Sequence changes in a minibinder designed against toxin RelG

The target was the bacterial toxin RelG. The site lay across a face of its β-sheet and the adjoining loops and helices, where a hydrophobic patch is bordered by charged residues, many of them arginines.

Target sequence: MAWRAELSPRALKQLSKLDKPTARRIIDYLRETASGEDPRSRGKGLTGNLAGLWRYRVGNYRIIASIEDDELLILAINIDHRSRIYR

Starting binder, 90 residues: QEYLKKLKNLSYEGVEEYAEEHVEDEPFDIIGLLKILLEYGKNPEESIKVAKERLELVEKNVEIDKDLEESIKDLREEIEEKEKEYEKEQ

Modelled complex:
């Protein structure tokens, strides 16, 4: 059974504020990660008692995801962007 | 929605410990984690307290470049929004 990637309402809102090429890169990264055998083969786990949160890096952006093994789901819940559109 | 309810079990002690252990090498991950705690933590008052304390830890221990300054500003705005929301419920 294959993994799938989804975005929380928060992450979707954050993504909508990025330029389209950057948003596409992040979406493609999440889909590629979900199409692989192990969503934890990329990124880094947040250690300790942190509910299995995982962090991925796409260029200068960091994505915190909840990996739900029972549902084969990678749920992106926070996307931190380092720059907005130029000023 | 049902997947997000597991985030209510996010440990305040775990977040505090993570921040202390990683303040110098992963300040952006700490900030992201604090934003998640503010949104999903089961105790709004404690979430605000921990976010403020751990943000101060970052500010005191990390050289602030332009990118980090922007991340801090975003978190501070989210803290203020959560404070206003919590005070309206009092």
């Amino acid at each position: 059974m294959a993994w799938r990637a989804e975005l929380s309402p928060r992450a979707l809102k954050q993504l909508s504020k990025l330029d389209k090429p950057t948003a596409r890169r992040i979406i493609d990264y999440l889909r590629e990660t979900a199409s692989g055998e192990d969503p934890r083969s990329r990124g880094k786990g947040l250690t300790g008692n942190l509910a299995g949160l995982w962090r991925y890096r796409v260029g200068n952006y960091r994505i915190i995801a909840s990996i739900e093994d029972d549902e084969l789901l990678i749920l992106a819940i926070n996307i931190d962007h380092r720059s907005r559109i130029y000023r | 929605q049902e997947y997000l309810k597991k985030l209510k079990n996010l440990s305040y002690e775990g977040v505090e410990e993570y921040a202390e252990e990683h303040v110098e090498d992963e300040p952006f991950d700490i900030i992201g984690l604090l934003k998640i705690l503010l949104e999903y933590g089961k105790n709004p008052e404690e979430s605000i307290k921990v976010a403020k304390e751990r943000l101060e830890l970052v500010e005191k221990n990390v050289e602030i470049d332009k990118d980090l300054e922007e991340s801090i500003k975003d978190l501070r705005e989210e803290i203020e929004e959560k404070e206003k929301e919590y005070e309206k419920e009092q």

All structures and outcomes here were computed, and none was checked by experiment. Each mutant was made from the working design, the best binder up to that point, and compared with it. All changes were in the binder.

The double change I31H and E78Q was computed to be strongly unfavorable. Binder Ile31, in helix 3, had only grazed target Asp80, whereas Glu78, in helix 5, had formed a salt bridge with target Arg10. Glutamine lacks the charge for that pairing, but the mutant could not be placed reliably, and neither change could be singled out.

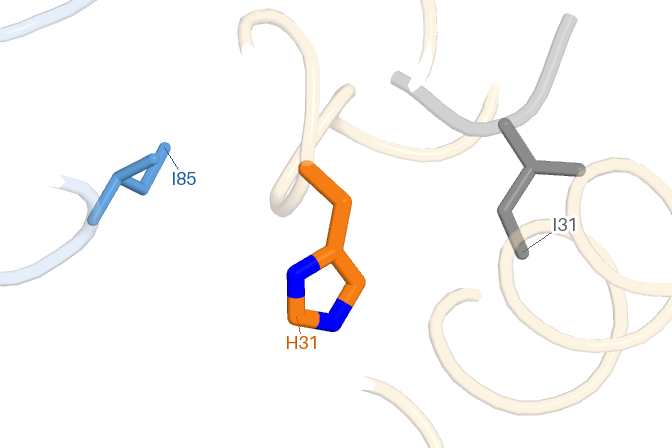
I31H near target Ile85, with the old binder laid onto the new pose, the old side chain gray, the new one orange and the target residue blue. Here and below, any dashes link polar atoms that lie close in one sampled model; the text goes by what most predictions agree on, which may be fewer bonds.

F28K, in helix 3, was predicted to impair binding. The phenylalanine had rested against target Arg62, while the lysine only brushed target Asn60, Arg62 and Asp80. A flat ring probably suits the face of an arginine better than a flexible chain of like charge does.

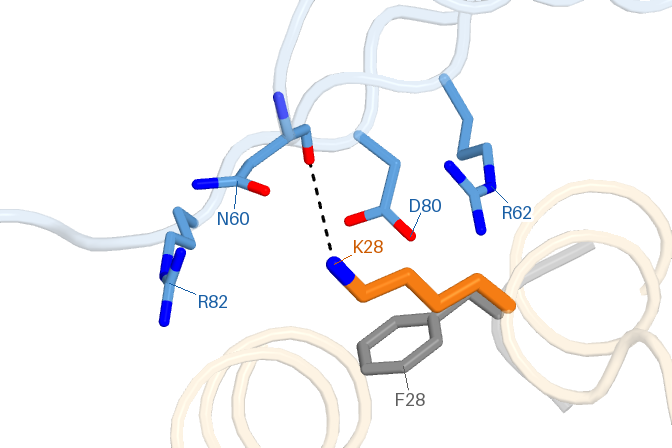
F28K with target Asn60, Arg62, Asp80 and Arg82.

With Y3Q and L33F, the modelled interface deteriorated sharply. Binder Tyr3, in helix 1, had hydrogen-bonded to target Arg4 and lain against target Glu71 and Leu73, and binder Leu33, in helix 3, had contacted target Leu50. No dependable pose emerged to distinguish the loss of one ring from crowding by another.

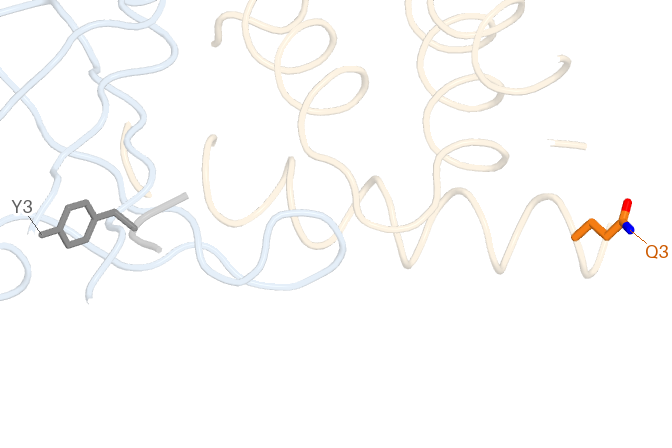
Y3Q, with the old binder laid onto the new pose and no target residue near enough to draw.

F28Y was predicted to improve binding, and this mutant became the working design. Tyrosine kept the contact with target Arg62 and also reached target Arg82, suggesting that a ring with a polar tip suits these arginines. Binder Tyr3 moved onto target Leu75 and binder Leu4 left it, but this had also happened with F28K, so it was unlikely to explain the gain.

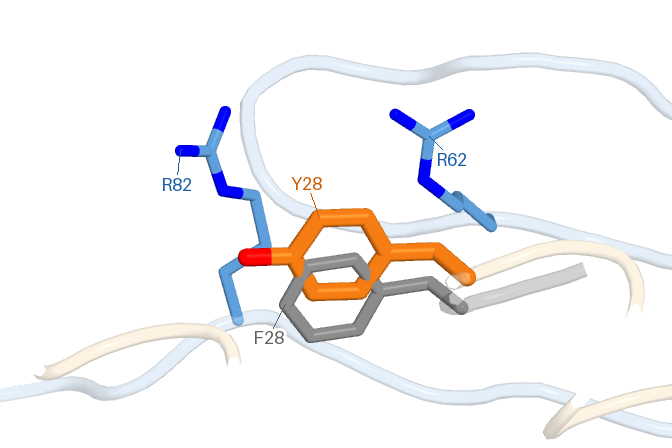
F28Y with target Arg62 and Arg82.

I36Y gave a far poorer predicted binder. From helix 3, the isoleucine had nestled against Ile64, Ile77 and Asn78 on the target's sheet. Tyrosine may be too large and polar for this spot, although its placement was too uncertain to confirm that.

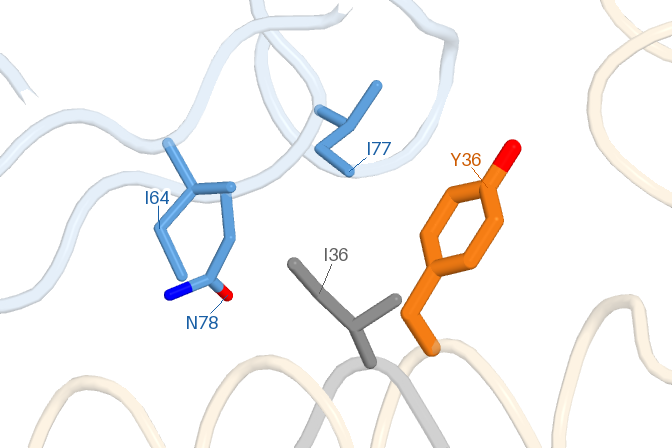
I36Y with target Ile64, Ile77 and Asn78.

E39N, also in helix 3, left predicted binding essentially unchanged and was not kept. Asparagine stayed against target Arg10 and replaced the glutamate's salt bridge with a hydrogen bond. A neutral polar partner therefore appeared sufficient here.

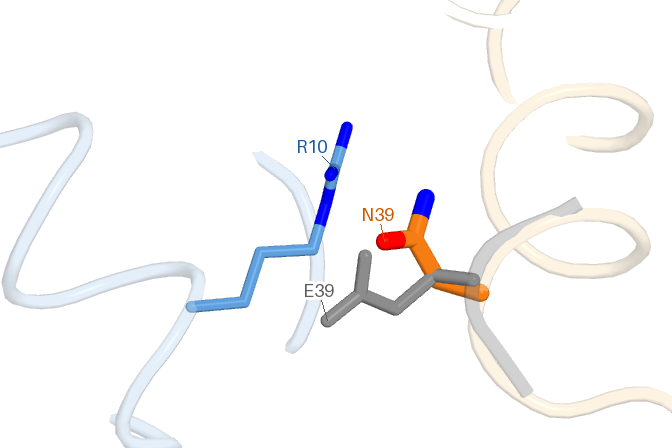
E39N with target Arg10.

Together, L10Y and G32Y were predicted to destabilize the complex severely. Binder Leu10, in a loop, had contacted target Leu50, and Gly32, in helix 3, had sat just within reach of target Ile64, Asn78 and Asp80. A ring in place of glycine could hold the helix off the sheet, but there was no trustworthy pose, and either change might have been responsible.

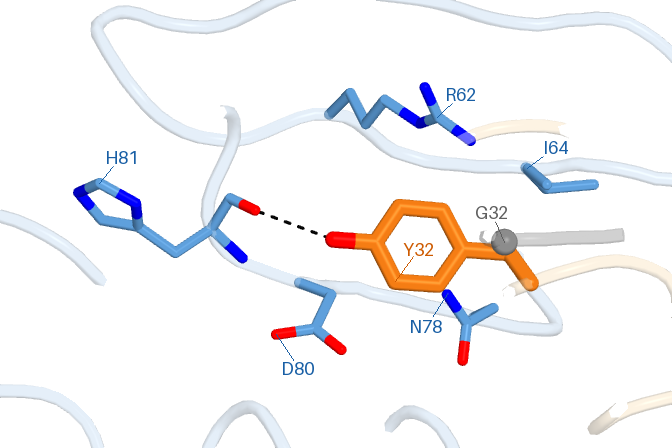
G32Y with target Arg62, Ile64, Asn78, Asp80 and His81.

The pair Y3M and Y40W was computed to be highly unfavorable. Methionine retained the tyrosine's contact with target Leu75 and added target Leu73. In helix 3, binder Tyr40 had skimmed target Ser8 and Arg10, whereas tryptophan found no lasting partner. These modest differences did not account for so large a decline.

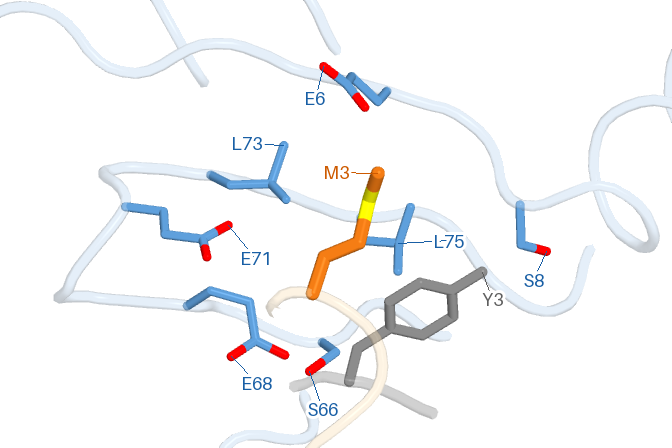
Y3M with nearby target residues, including Glu71, Leu73 and Leu75.

The modelled interface deteriorated greatly with V15G and E70V, and the binder's position became uncertain. Binder Val15, in helix 2, had lightly touched target Leu50, and Glu70, in helix 5, had lain against target Ser83. Glycine can loosen a helix and valine offers little to a polar surface, so both may have contributed.

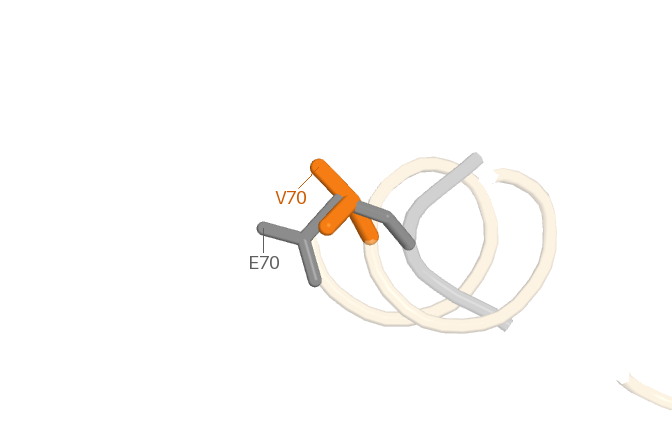
E70V, with the old binder superimposed on the new pose and no target residue within drawing range.

E39R combined with E78R was predicted to impair binding severely. Both glutamates had formed salt bridges with target Arg10. Afterwards, binder Arg39 had no stable contact and binder Arg78 only grazed target Arg87. The binder shifted, separating its Lys6 from target Glu68 and its Leu7 from target Ile77. Repulsion by target Arg10 was a plausible cause.

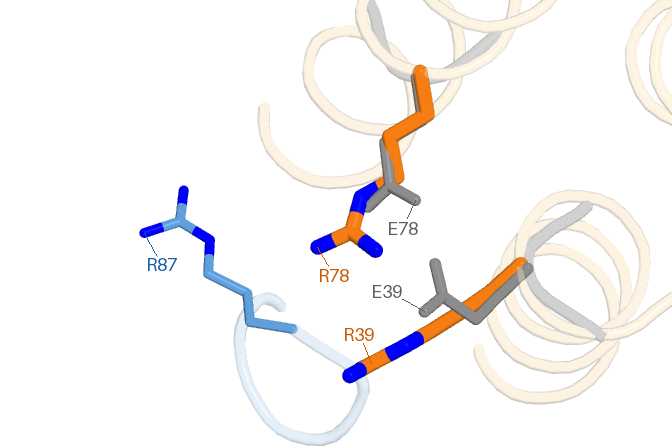
E39R and E78R with target Arg87, the old binder laid onto the new pose.

The mutant carrying Y18N and D67Y was a much poorer predicted binder, with no reliable pose. Binder Tyr18, in helix 2, had covered target Leu46 and Leu50, while Asp67, in helix 5, had contacted target Arg82 and hydrogen-bonded to target Ser83. The loss of hydrophobic cover could not be separated from the loss of an acid beside an arginine.

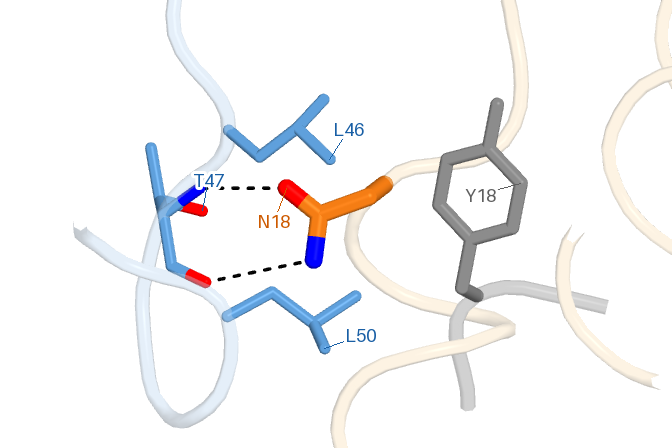
Y18N with target Leu46, Thr47 and Leu50, the old binder overlaid on the new pose.

E63K and E70D were together predicted to stabilize the complex, and both joined F28Y in the working design. Loop position 63 made no persistent target contact before or after. At position 70, glutamate had touched target Ser83, whereas the shorter aspartate lay against target Arg84 and hydrogen-bonded to its backbone. Binder Ser71 also gained a hydrogen bond to the backbone of target Arg82. These bonds may have outweighed the new proximity of binder Lys35 and Lys73 to target Arg87 and Arg84, respectively, although neither change was tested alone.

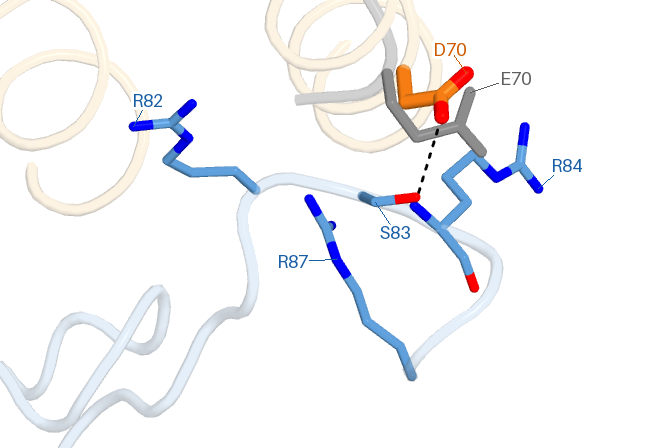
E70D with target Arg82, Ser83, Arg84 and Arg87.

Y3W was computed to be roughly neutral and was not carried forward. The tyrosine by then contacted target Ser8 and Leu75, and tryptophan kept Leu75 while exchanging Ser8 for target Glu68. Either aromatic ring seemed to serve.

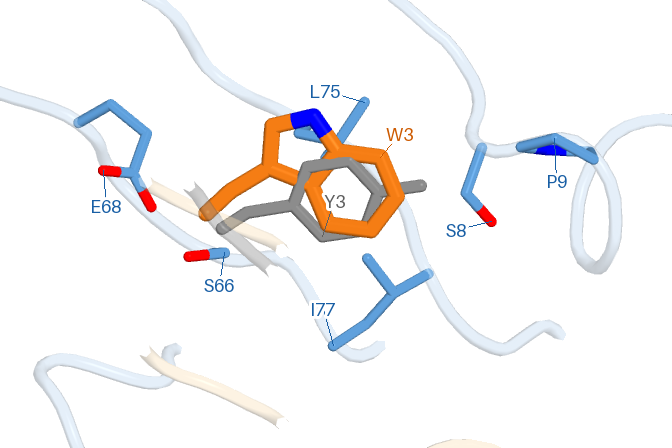
Y3W with surrounding target residues, including Ser8, Glu68 and Leu75.

With G14A and G32S, the modelled interface deteriorated. In helix 2, alanine met target Asn49 and Leu50, where glycine had only brushed Leu50. The serine turned marginal contacts into packing against target Ile64 and hydrogen bonds to target Asn78 and Asp80. However, binder Leu10 left target Leu50, and binder Asp70 lost its bond to the target backbone, so local gains may have come at the expense of fit elsewhere.

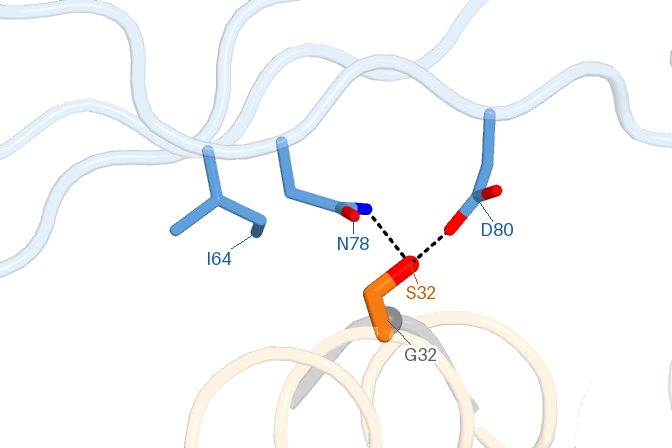
G32S with target Ile64, Asn78 and Asp80.

G14A alone was predicted to destabilize the complex. Like glycine, the alanine scarcely reached target Leu50. Binder Tyr3 gained contacts with target Glu71 and Leu73, but binder Asp70 and Ser71 lost their hydrogen bonds to the target backbone. The added methyl may have altered how the binder sat, and the preceding result could not be assigned to G32S.

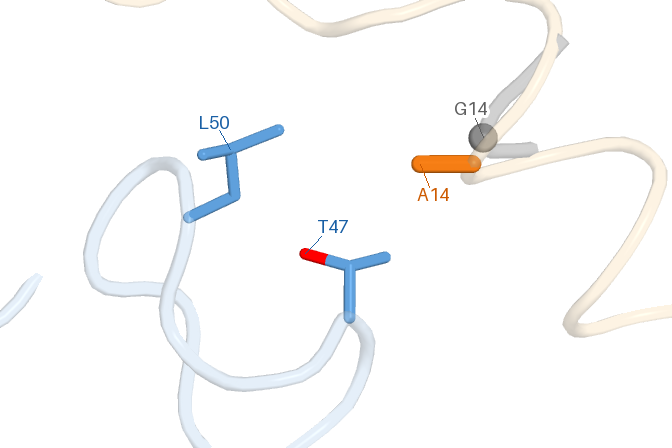
G14A with target Thr47 and Leu50.

Y18D paired with D67N was computed to be very unfavorable, and no credible pose was found. The tyrosine had spanned target Leu46, Thr47 and Leu50, and the original aspartate had formed a salt bridge with target Arg82. Placing a charge beside leucines and removing one beside an arginine could each be costly.

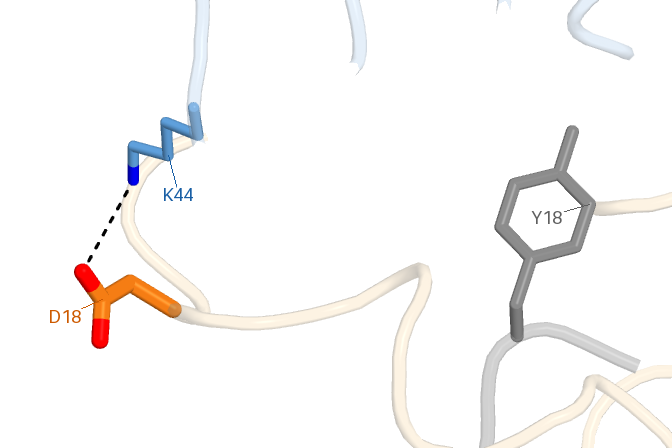
Y18D with target Lys44, the old binder laid onto the new pose.

L4R, in helix 1, was predicted to impair binding greatly. The leucine no longer had a regular target contact, and arginine just reached target Pro9. Elsewhere, binder Asp70 lost its hold on target Arg84, and binder Lys35 lay near target Arg10 instead of Arg87. The local contacts did not explain the result; the leucine may have supported the binder's own fold.

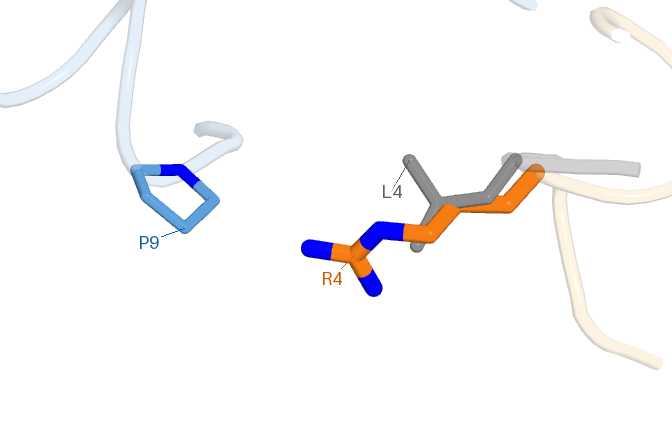
L4R with target Pro9.

D67G with E77L yielded a poorer predicted binder. These helix 5 acids had formed salt bridges with target Arg82 and Arg84, respectively. Glycine only grazed target Arg82 and Ser83, and leucine made no consistent contact. Binder Tyr28 also moved from target Arg62 toward His81, and binder Asp70 lost its backbone hydrogen bond. Reduced charge pairing was a likely cause, though the share of each change was unknown.

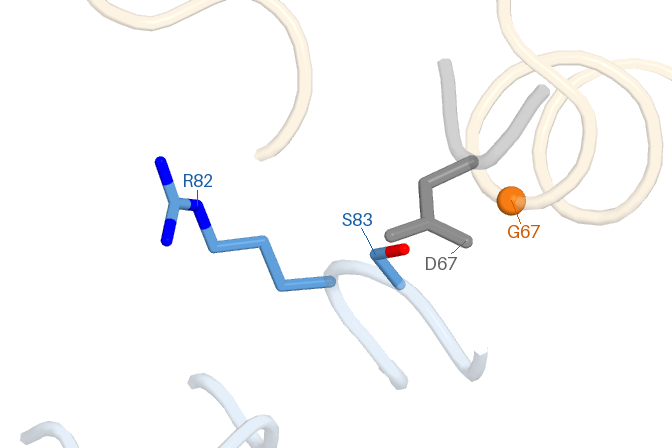
D67G with target Arg82 and Ser83.

The best design overall carried F28Y, E63K and E70D. It was a far better predicted binder than the starting sequence, and its interface was modelled with confidence.

Final binder: QEYLKKLKNLSYEGVEEYAEEHVEDEPYDIIGLLKILLEYGKNPEESIKVAKERLELVEKNVKIDKDLEDSIKDLREEIEEKEKEYEKEQ

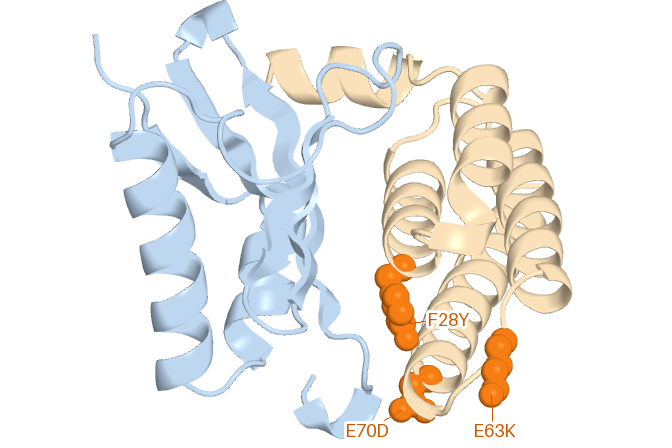
The final complex, with the target pale blue, the binder pale orange and the side chains that differ from the start as orange spheres.

Overall, the predictions favored a binder that covers the hydrophobic patch of RelG with closely fitting side chains and meets its basic border with acids. Binder Ile36 and Leu7 supplied aliphatic contacts around target Ile77, and binder Leu10 and Tyr18 covered target Leu50. Tyrosine or tryptophan served at binder position 3, against target Leu75, and tyrosine was preferred to phenylalanine or lysine at position 28, beside target Arg62 and Arg82.

Around the border, the favored model placed binder Glu26 and Asp29 by target Arg55 and neighboring basic residues, and paired binder Lys6 and Lys35 with target Glu68 and Asp80, although these positions were never varied. Binder Glu39 and Glu78 faced target Arg10, with asparagine tolerated at 39. Binder Asp67, Asp70, Ser71, Asp74 and Glu77 engaged the target stretch from Arg82 to Arg87 through salt bridges and hydrogen bonds.

The predictions argued against tyrosine at binder position 36, lysine at 28, arginine at 4, alanine in place of Gly14, and arginines at 39 and 78 together. Less directly, the paired changes cautioned against bulk at 32, small polar residues at 18 and removal of the helix 5 acids. Added contacts were not enough in themselves, and the predictions favored keeping the binder seated across the whole site.